# Editing a minibinder against a Gemella pentapeptide repeat protein

The surface covered by this binder was a run of loops near the C-terminal end of a pentapeptide repeat-containing protein from an unclassified Gemella. It offered exposed backbone for hydrogen bonding, along with leucines, tyrosines and a few charged side chains. The binder was a miniprotein of 93 residues.

Target sequence: MSQTELNEMIEKHRLWLNNEVGGVRLNLSGAYLSDADLRYANLSDANLSDANLRYANLRNADLNYANLRYVKAIAFIEYMAKDYDEKH

Starting binder: SLEDFLSAVATDPDVSPEEAAEAASQVSPSVVALVVISVANRFGVDPEVEIVRDEDGEPRVDVEADLSGLTDEQRREIGRRIVELLRAAARAQ

All structures and effects on binding described here came from a computer model, with no experiment behind them.

At the start, the binder's third helix lay across target Leu58, Leu63, Leu68 and the stretch from Val71 to Ile77. Its first strand made backbone hydrogen bonds along target Tyr65 to Arg69. Each candidate carried several binder edits and was compared with the parent, the best design up to that point.

Candidate 1. R53Q+E58D changed binder Arg53, which rested on target Tyr65, and Glu58, which only grazed that ring. The candidate ranked lower, and the model could not place it with confidence. Glutamine may have covered the tyrosine less well than the longer arginine, though the paired edits left that uncertain.

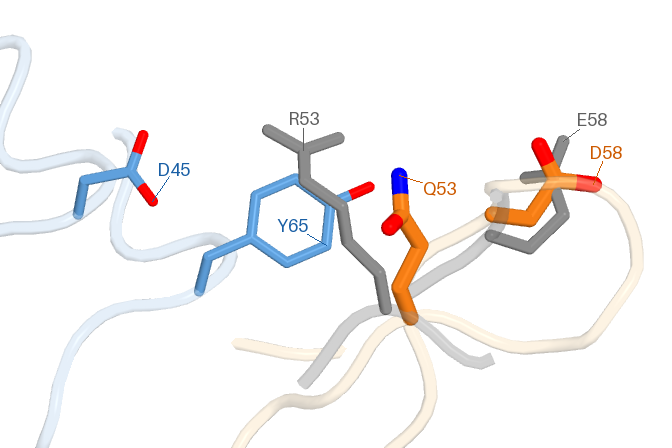
R53Q+E58D near target Asp45 and Tyr65, with old side chains in gray, new ones in orange and target residues in blue. Only one of the repeated predictions is pictured each time, with dashes for its possible hydrogen bonds; the description keeps to bonds found in a majority of the models.

Candidate 2. S30N+L34I+I51L altered three binder residues touching target Leu63. Ser30 hydrogen-bonded to its backbone, Leu34 also reached target Leu58 and Phe76, and Ile51 also met target Asn64 and Leu68. Predicted affinity fell sharply, and no reliable pose emerged. Leucine and isoleucine differ only in branching, so this patch may have been sensitive to shape, or to the larger asparagine.

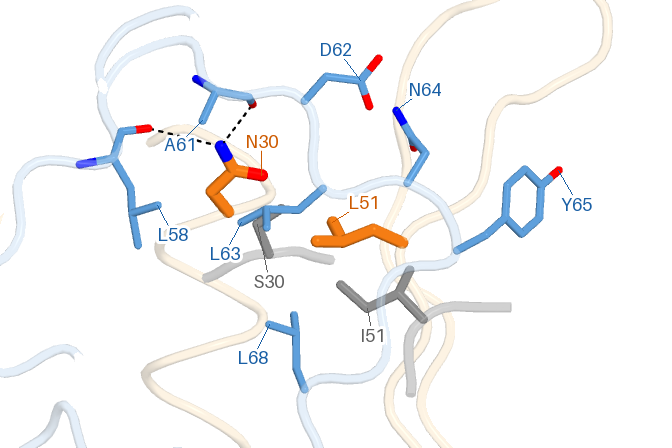
I51L and S30N among target residues including Leu58, Leu63, Asn64 and Leu68.

Candidate 3. In S38P+D46E+P59A, binder Ser38 had hydrogen-bonded to the backbone of target Ala73, Asp46 had formed a salt bridge with target Lys72, and Pro59 had leaned on target Asn64 and Tyr65. By the model, this candidate was far less likely to bind, and its placement was uncertain. Proline was the natural suspect at 38, since it lacks a hydroxyl and disrupts helices.

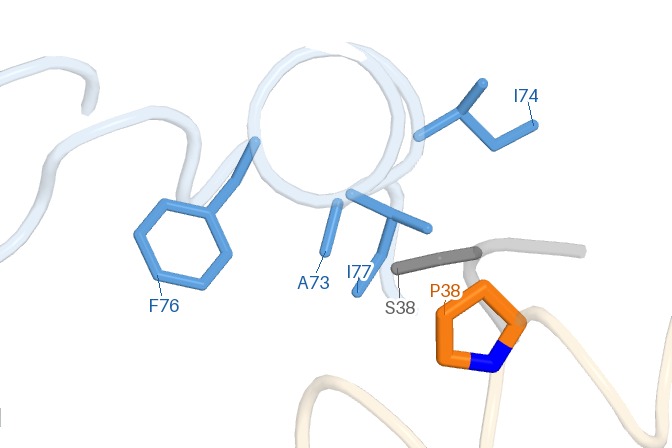
S38P beside target Ala73, Ile74, Phe76 and Ile77.

Candidate 4. L34M+E48F+E50L replaced the binder leucine lying on target Leu58, Leu63 and Phe76, plus two glutamates. Glu48 hydrogen-bonded to target Tyr70, and Glu50 paired with target Arg69. Predicted affinity was lower, with no trustworthy pose. Removing both acids beside an arginine could have contributed, as could the more flexible methionine.

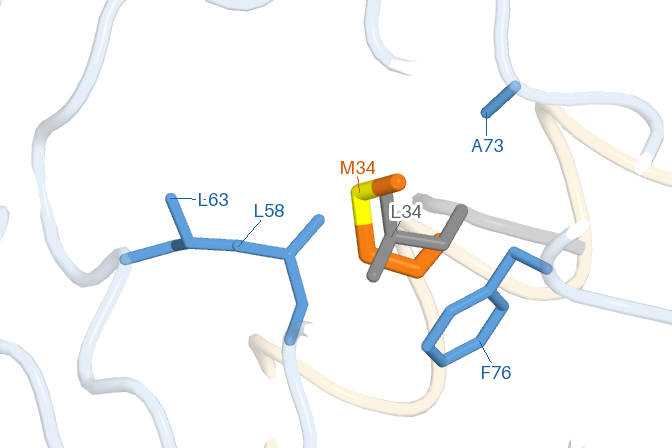
L34M with target Leu58, Leu63, Ala73 and Phe76.

Candidate 5. S38T+N41L+E50K changed binder Ser38 and Asn41, both hydrogen-bonded to the backbone of target Ala73, and Glu50, the partner of target Arg69. It ranked much lower and could not be docked convincingly. Leucine has no side-chain group for hydrogen bonding, and lysine would have brought positive charge next to the arginine. Either might have hurt.

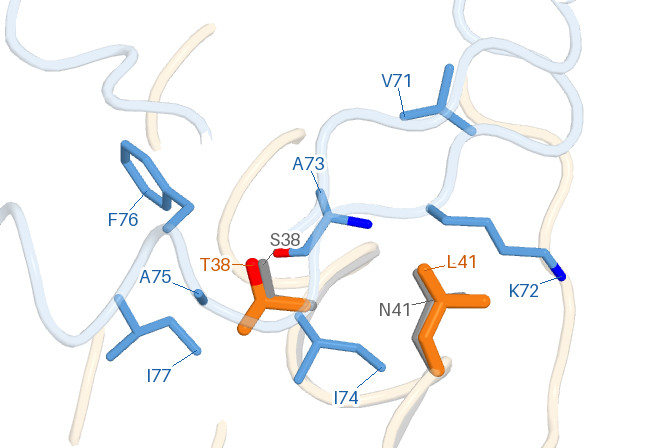
S38T and N41L, laid onto the parent's pose, beside target Val71 through Ile77.

Candidate 6. I37S+E48D shortened binder Ile37, which sat against target Leu68 and Val71, and Glu48, which lay along target Arg69 and Tyr70. Predicted affinity fell a long way, and the model found no dependable arrangement. A small polar serine probably left the two hydrophobic target residues poorly covered.

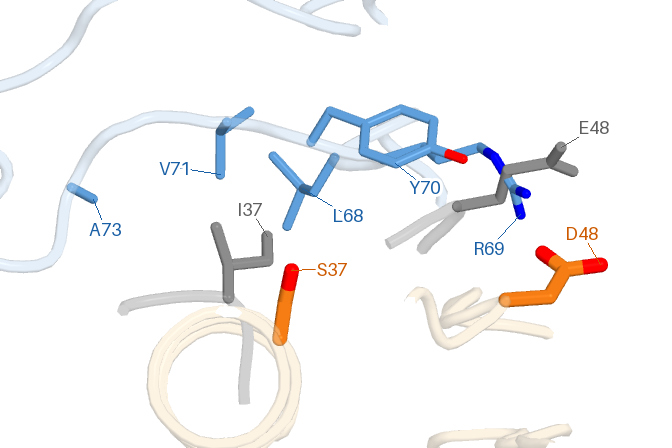
I37S+E48D near target Leu68, Arg69, Tyr70 and Val71.

Candidate 7. E48I+P59E removed binder Glu48's hydrogen-bonding group from beside target Tyr70 and lifted the Pro59 ring off target Asn64 and Tyr65. The model judged binding much less likely and gave no firm pose. Proline both stiffens a backbone and presents a nonpolar face to aromatic rings, so glutamate may have been a poor substitute.

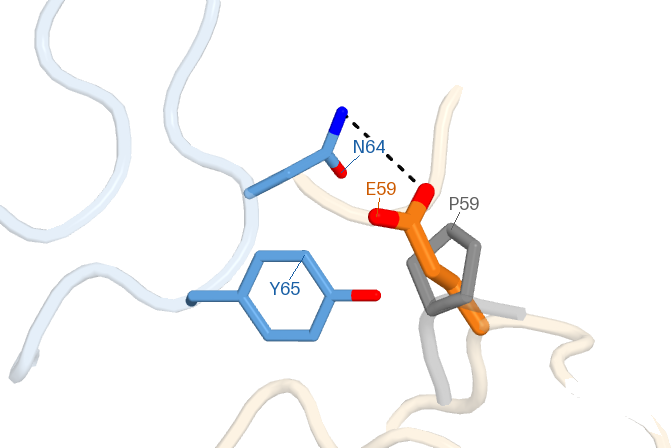
P59E next to target Asn64 and Tyr65.

Candidate 8. I37E+E48D+R53Q edited the binder's contacts with target Leu68 and Val71 (Ile37), Arg69 and Tyr70 (Glu48), and Tyr65 (Arg53). The result ranked far below the parent, without a credible pose. Burying a charge against leucine and valine would be costly, although the other two edits had also appeared in lower-ranking candidates.

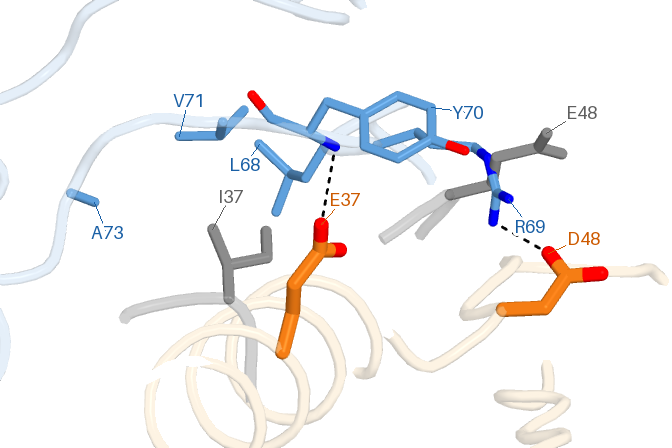
I37E and E48D with target Leu68 through Val71 and Ala73.

Candidate 9. I37T+D46F+I51A changed binder Ile37 and Ile51, which shared target Leu68, and Asp46, the partner of target Lys72. Predicted affinity was much lower, and the binding mode was unresolved. The edits stripped out hydrophobic bulk and an acid together, so there were several plausible causes.

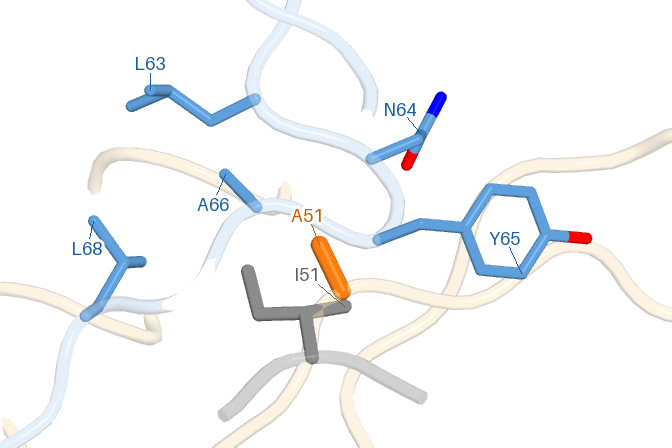
I51A facing target Leu63, Asn64, Tyr65, Ala66 and Leu68.

Candidate 10. S30K+I51W enlarged binder Ser30, hydrogen-bonded to target Leu63, and Ile51, nestled between target Leu63 and Leu68. This pair made binding far less likely by the model, which offered no secure placement. Larger side chains may have crowded the site and kept the binder's strand from reaching the target backbone.

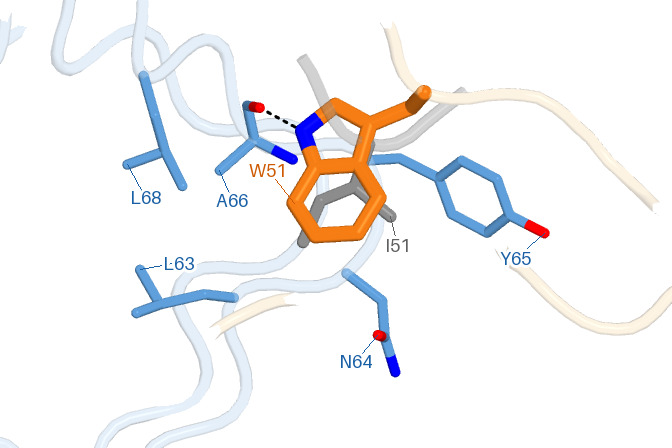
I51W beside target Leu63 through Ala66 and Leu68.

Candidate 11. L34F+V52T+R53F changed binder Leu34, on target Leu58, Leu63 and Phe76, along with Val52 and Arg53, which respectively brushed and rested on target Tyr65. Predicted affinity fell steeply, leaving no pose to interpret. Phenylalanine may have been too bulky at 34, but isoleucine and methionine had also accompanied losses, suggesting a preference for leucine's shape.

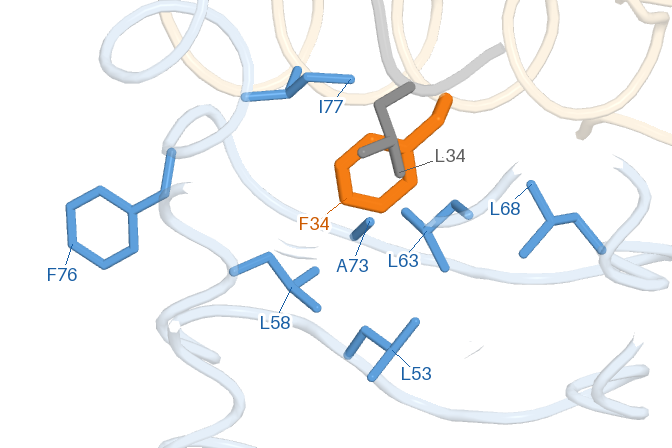
L34F among target residues including Leu58, Leu63, Leu68 and Phe76.

Candidate 12. R42L+E48A+A89L replaced binder Arg42, which touched target Ile74 and paired with Glu78; Glu48, hydrogen-bonded to target Tyr70; and Ala89, which scarcely reached target Met80. The candidate ranked higher and became the parent, carrying all three edits forward. Leu42 stayed on target Ile74, Ala48 still touched target Arg69 and Tyr70, and Leu89 settled against target Met80. The salt bridges from binder positions 42 and 50 disappeared, as did the side-chain bond to target Tyr70 and binder Ser38's contact with target Ile74. Added hydrophobic contact may have outweighed those losses, though no edit was tested alone.

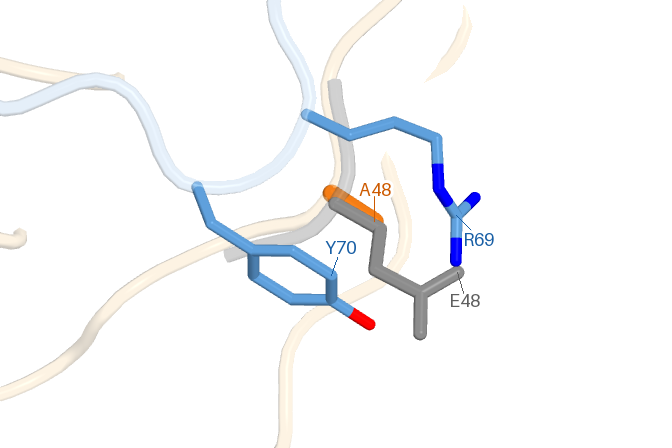
E48A beside target Arg69 and Tyr70.

Candidate 13. N41T+P47V changed binder Asn41, which touched target Ile74 and hydrogen-bonded to the Ala73 backbone, and Pro47, whose backbone bonded to that of target Tyr70. Predicted affinity rose substantially, and both edits passed into the new parent. Thr41 kept the hydrogen bond while fitting against target Lys72, Ala73 and Ile74, and Val47 kept its backbone bond. Elsewhere, binder Val35 reached target Phe76, and Ser38 gained a bond to the target's Ala75 backbone and a contact with Met80, which binder Leu89 left. Threonine's compact mix of hydroxyl and methyl may have let the helix seat better, but valine could also have helped by relaxing the loop.

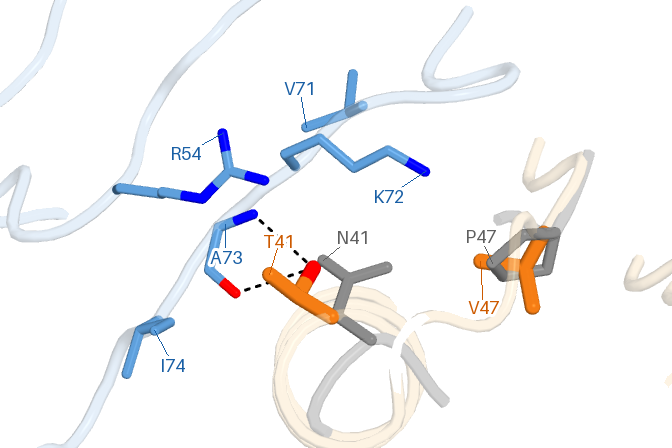
N41T+P47V with target Arg54, Val71, Lys72, Ala73 and Ile74.

Candidate 14. V49M+I51E changed two binder strand residues that touched target Leu68 and made backbone bonds, Val49 to target Leu68 and Arg69, and Ile51 to target Tyr65 and Ala66. It ranked much lower, and the model was unsure where it sat. Both old residues favor strands, and glutamate would have put charge into a hydrophobic patch.

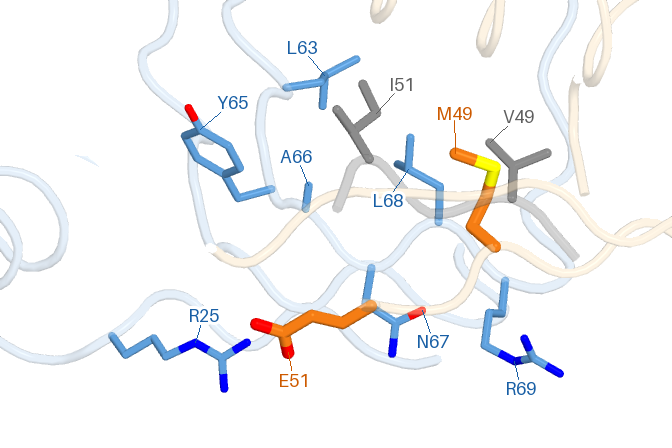
I51E and V49M, laid onto the parent's pose, near target Leu63, Tyr65, Leu68 and Arg69.

Candidate 15. L42Q+D46E+A88E altered binder Leu42, on target Ile74 and Met80; Asp46, on target Tyr70 and Lys72; and Ala88, on target Tyr79. Predicted affinity was far lower. Glu46 preserved both contacts, but Gln42 merely skimmed target Ile74 and Glu78, and Glu88 left the tyrosine. Binder Ser38 lost its links to target Ala75 and Met80, and Val35 shifted from target Phe76 to Ile77. Despite new contacts from binder Leu85 and Leu89, the polar replacements at 42 and 88 seemed to suit this hydrophobic end poorly.

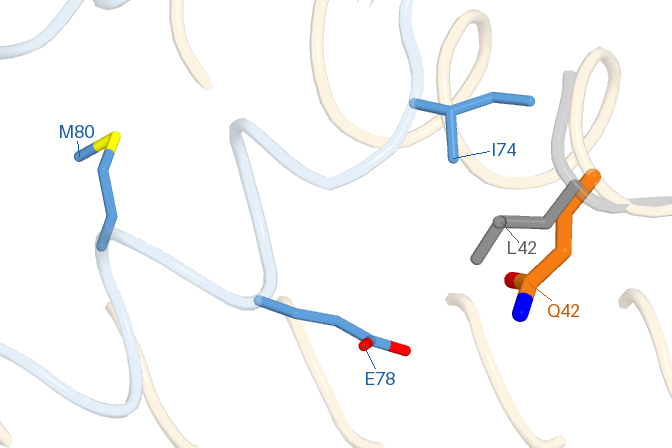
L42Q near target Ile74, Glu78 and Met80.

Candidate 16. R53Y+A92G replaced binder Arg53, which in this parent both lay on target Tyr65 and formed a salt bridge with Asp45, and Ala92, which touched target Tyr79. By the model, binding became much less likely, with no clear pose. Tyrosine could not supply the positive charge, and glycine removed a methyl group while possibly loosening the helix end.

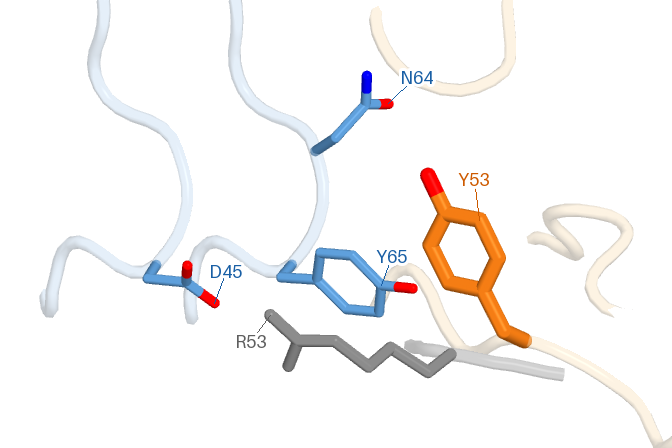
R53Y with target Asp45, Asn64 and Tyr65.

Candidate 17. I37T+V49L+R53G edited binder Ile37, now touching target Leu68, Val71, Lys72 and Ala73; Val49, on target Leu68; and Arg53, on target Asp45 and Tyr65. Predicted affinity fell markedly. Leu49 retained the old contacts, whereas Thr37 held only target Val71, and Gly53 lost the salt bridge and hardly reached target Tyr65. Contacts with target Tyr79 and Met80 thinned too. The smaller side chains at 37 and 53 were the likelier causes.

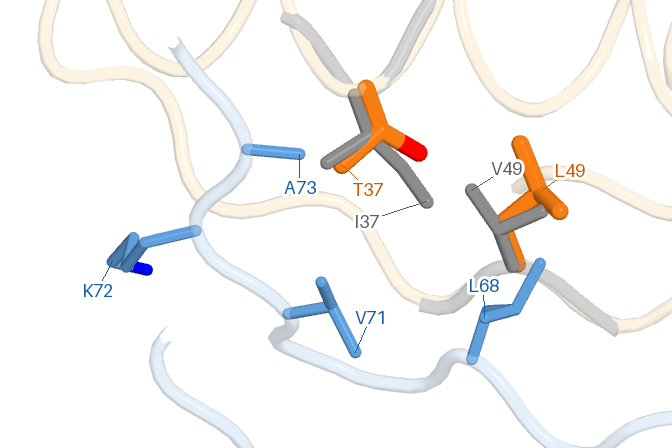
V49L and I37T beside target Leu68, Val71, Lys72 and Ala73.

Candidate 18. I37A+P59E trimmed binder Ile37, seated on target Leu68 and Val71 through Ala73, and replaced Pro59, on target Asn64 and Tyr65. The candidate ranked far lower and had no convincing pose. Alanine is nonpolar, so size may have mattered at 37 as well, although P59E could also explain the loss.

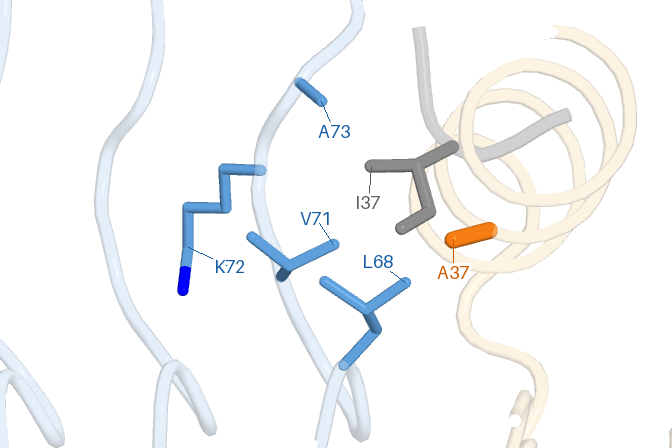
I37A facing target Leu68, Val71, Lys72 and Ala73.

Candidate 13 was the best design overall. With N41T+R42L+P47V+E48A+A89L, it ranked far above the start and had a confidently predicted interface.

Final binder: SLEDFLSAVATDPDVSPEEAAEAASQVSPSVVALVVISVATLFGVDVAVEIVRDEDGEPRVDVEADLSGLTDEQRREIGRRIVELLRALARAQ

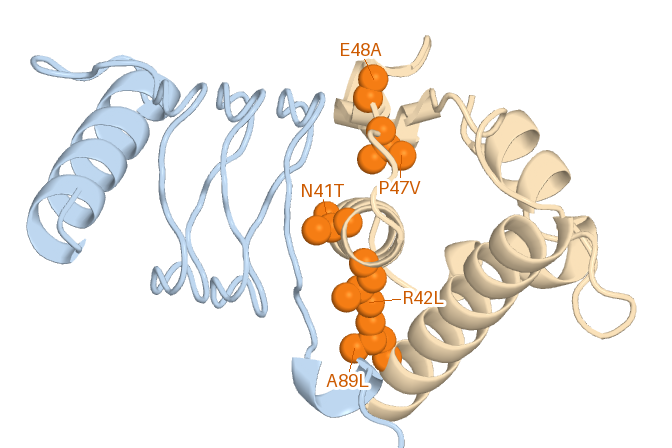
The final complex, with the target in pale blue, the binder in pale orange and side chains that differ from the start as orange spheres.

The predictions favored a binder that paired a strand with the target's exposed backbone and covered the neighboring hydrophobic surface with closely fitting side chains. Because edits always came in groups, the preferences at single positions remain inferences. Binder Val47, Val49 and Ile51 supplied the backbone pairing, while Leu34, Ile37 and Ile51 covered target Leu58, Leu63, Leu68 and Val71. Small hydroxyl-bearing residues suited binder positions 30, 38 and 41, where they bonded to the target backbone.

Around that core, the model favored nonpolar binder residues at 42, 85, 88, 89 and 92, facing target Ile74, Phe76, Tyr79 and Met80. It also favored keeping binder Arg53 and Pro59 around target Tyr65, with the arginine reaching target Asp45, and an acid at binder position 46 for target Lys72. Alanine sufficed at 48, and the starting salt bridges to target Arg69 and Glu78 appeared dispensable. The changes to avoid, by these predictions, were shrinking or charging binder positions 37 and 51, reshaping 34 or 51, putting proline into the contact helix, and placing polar side chains against the target's hydrophobic end.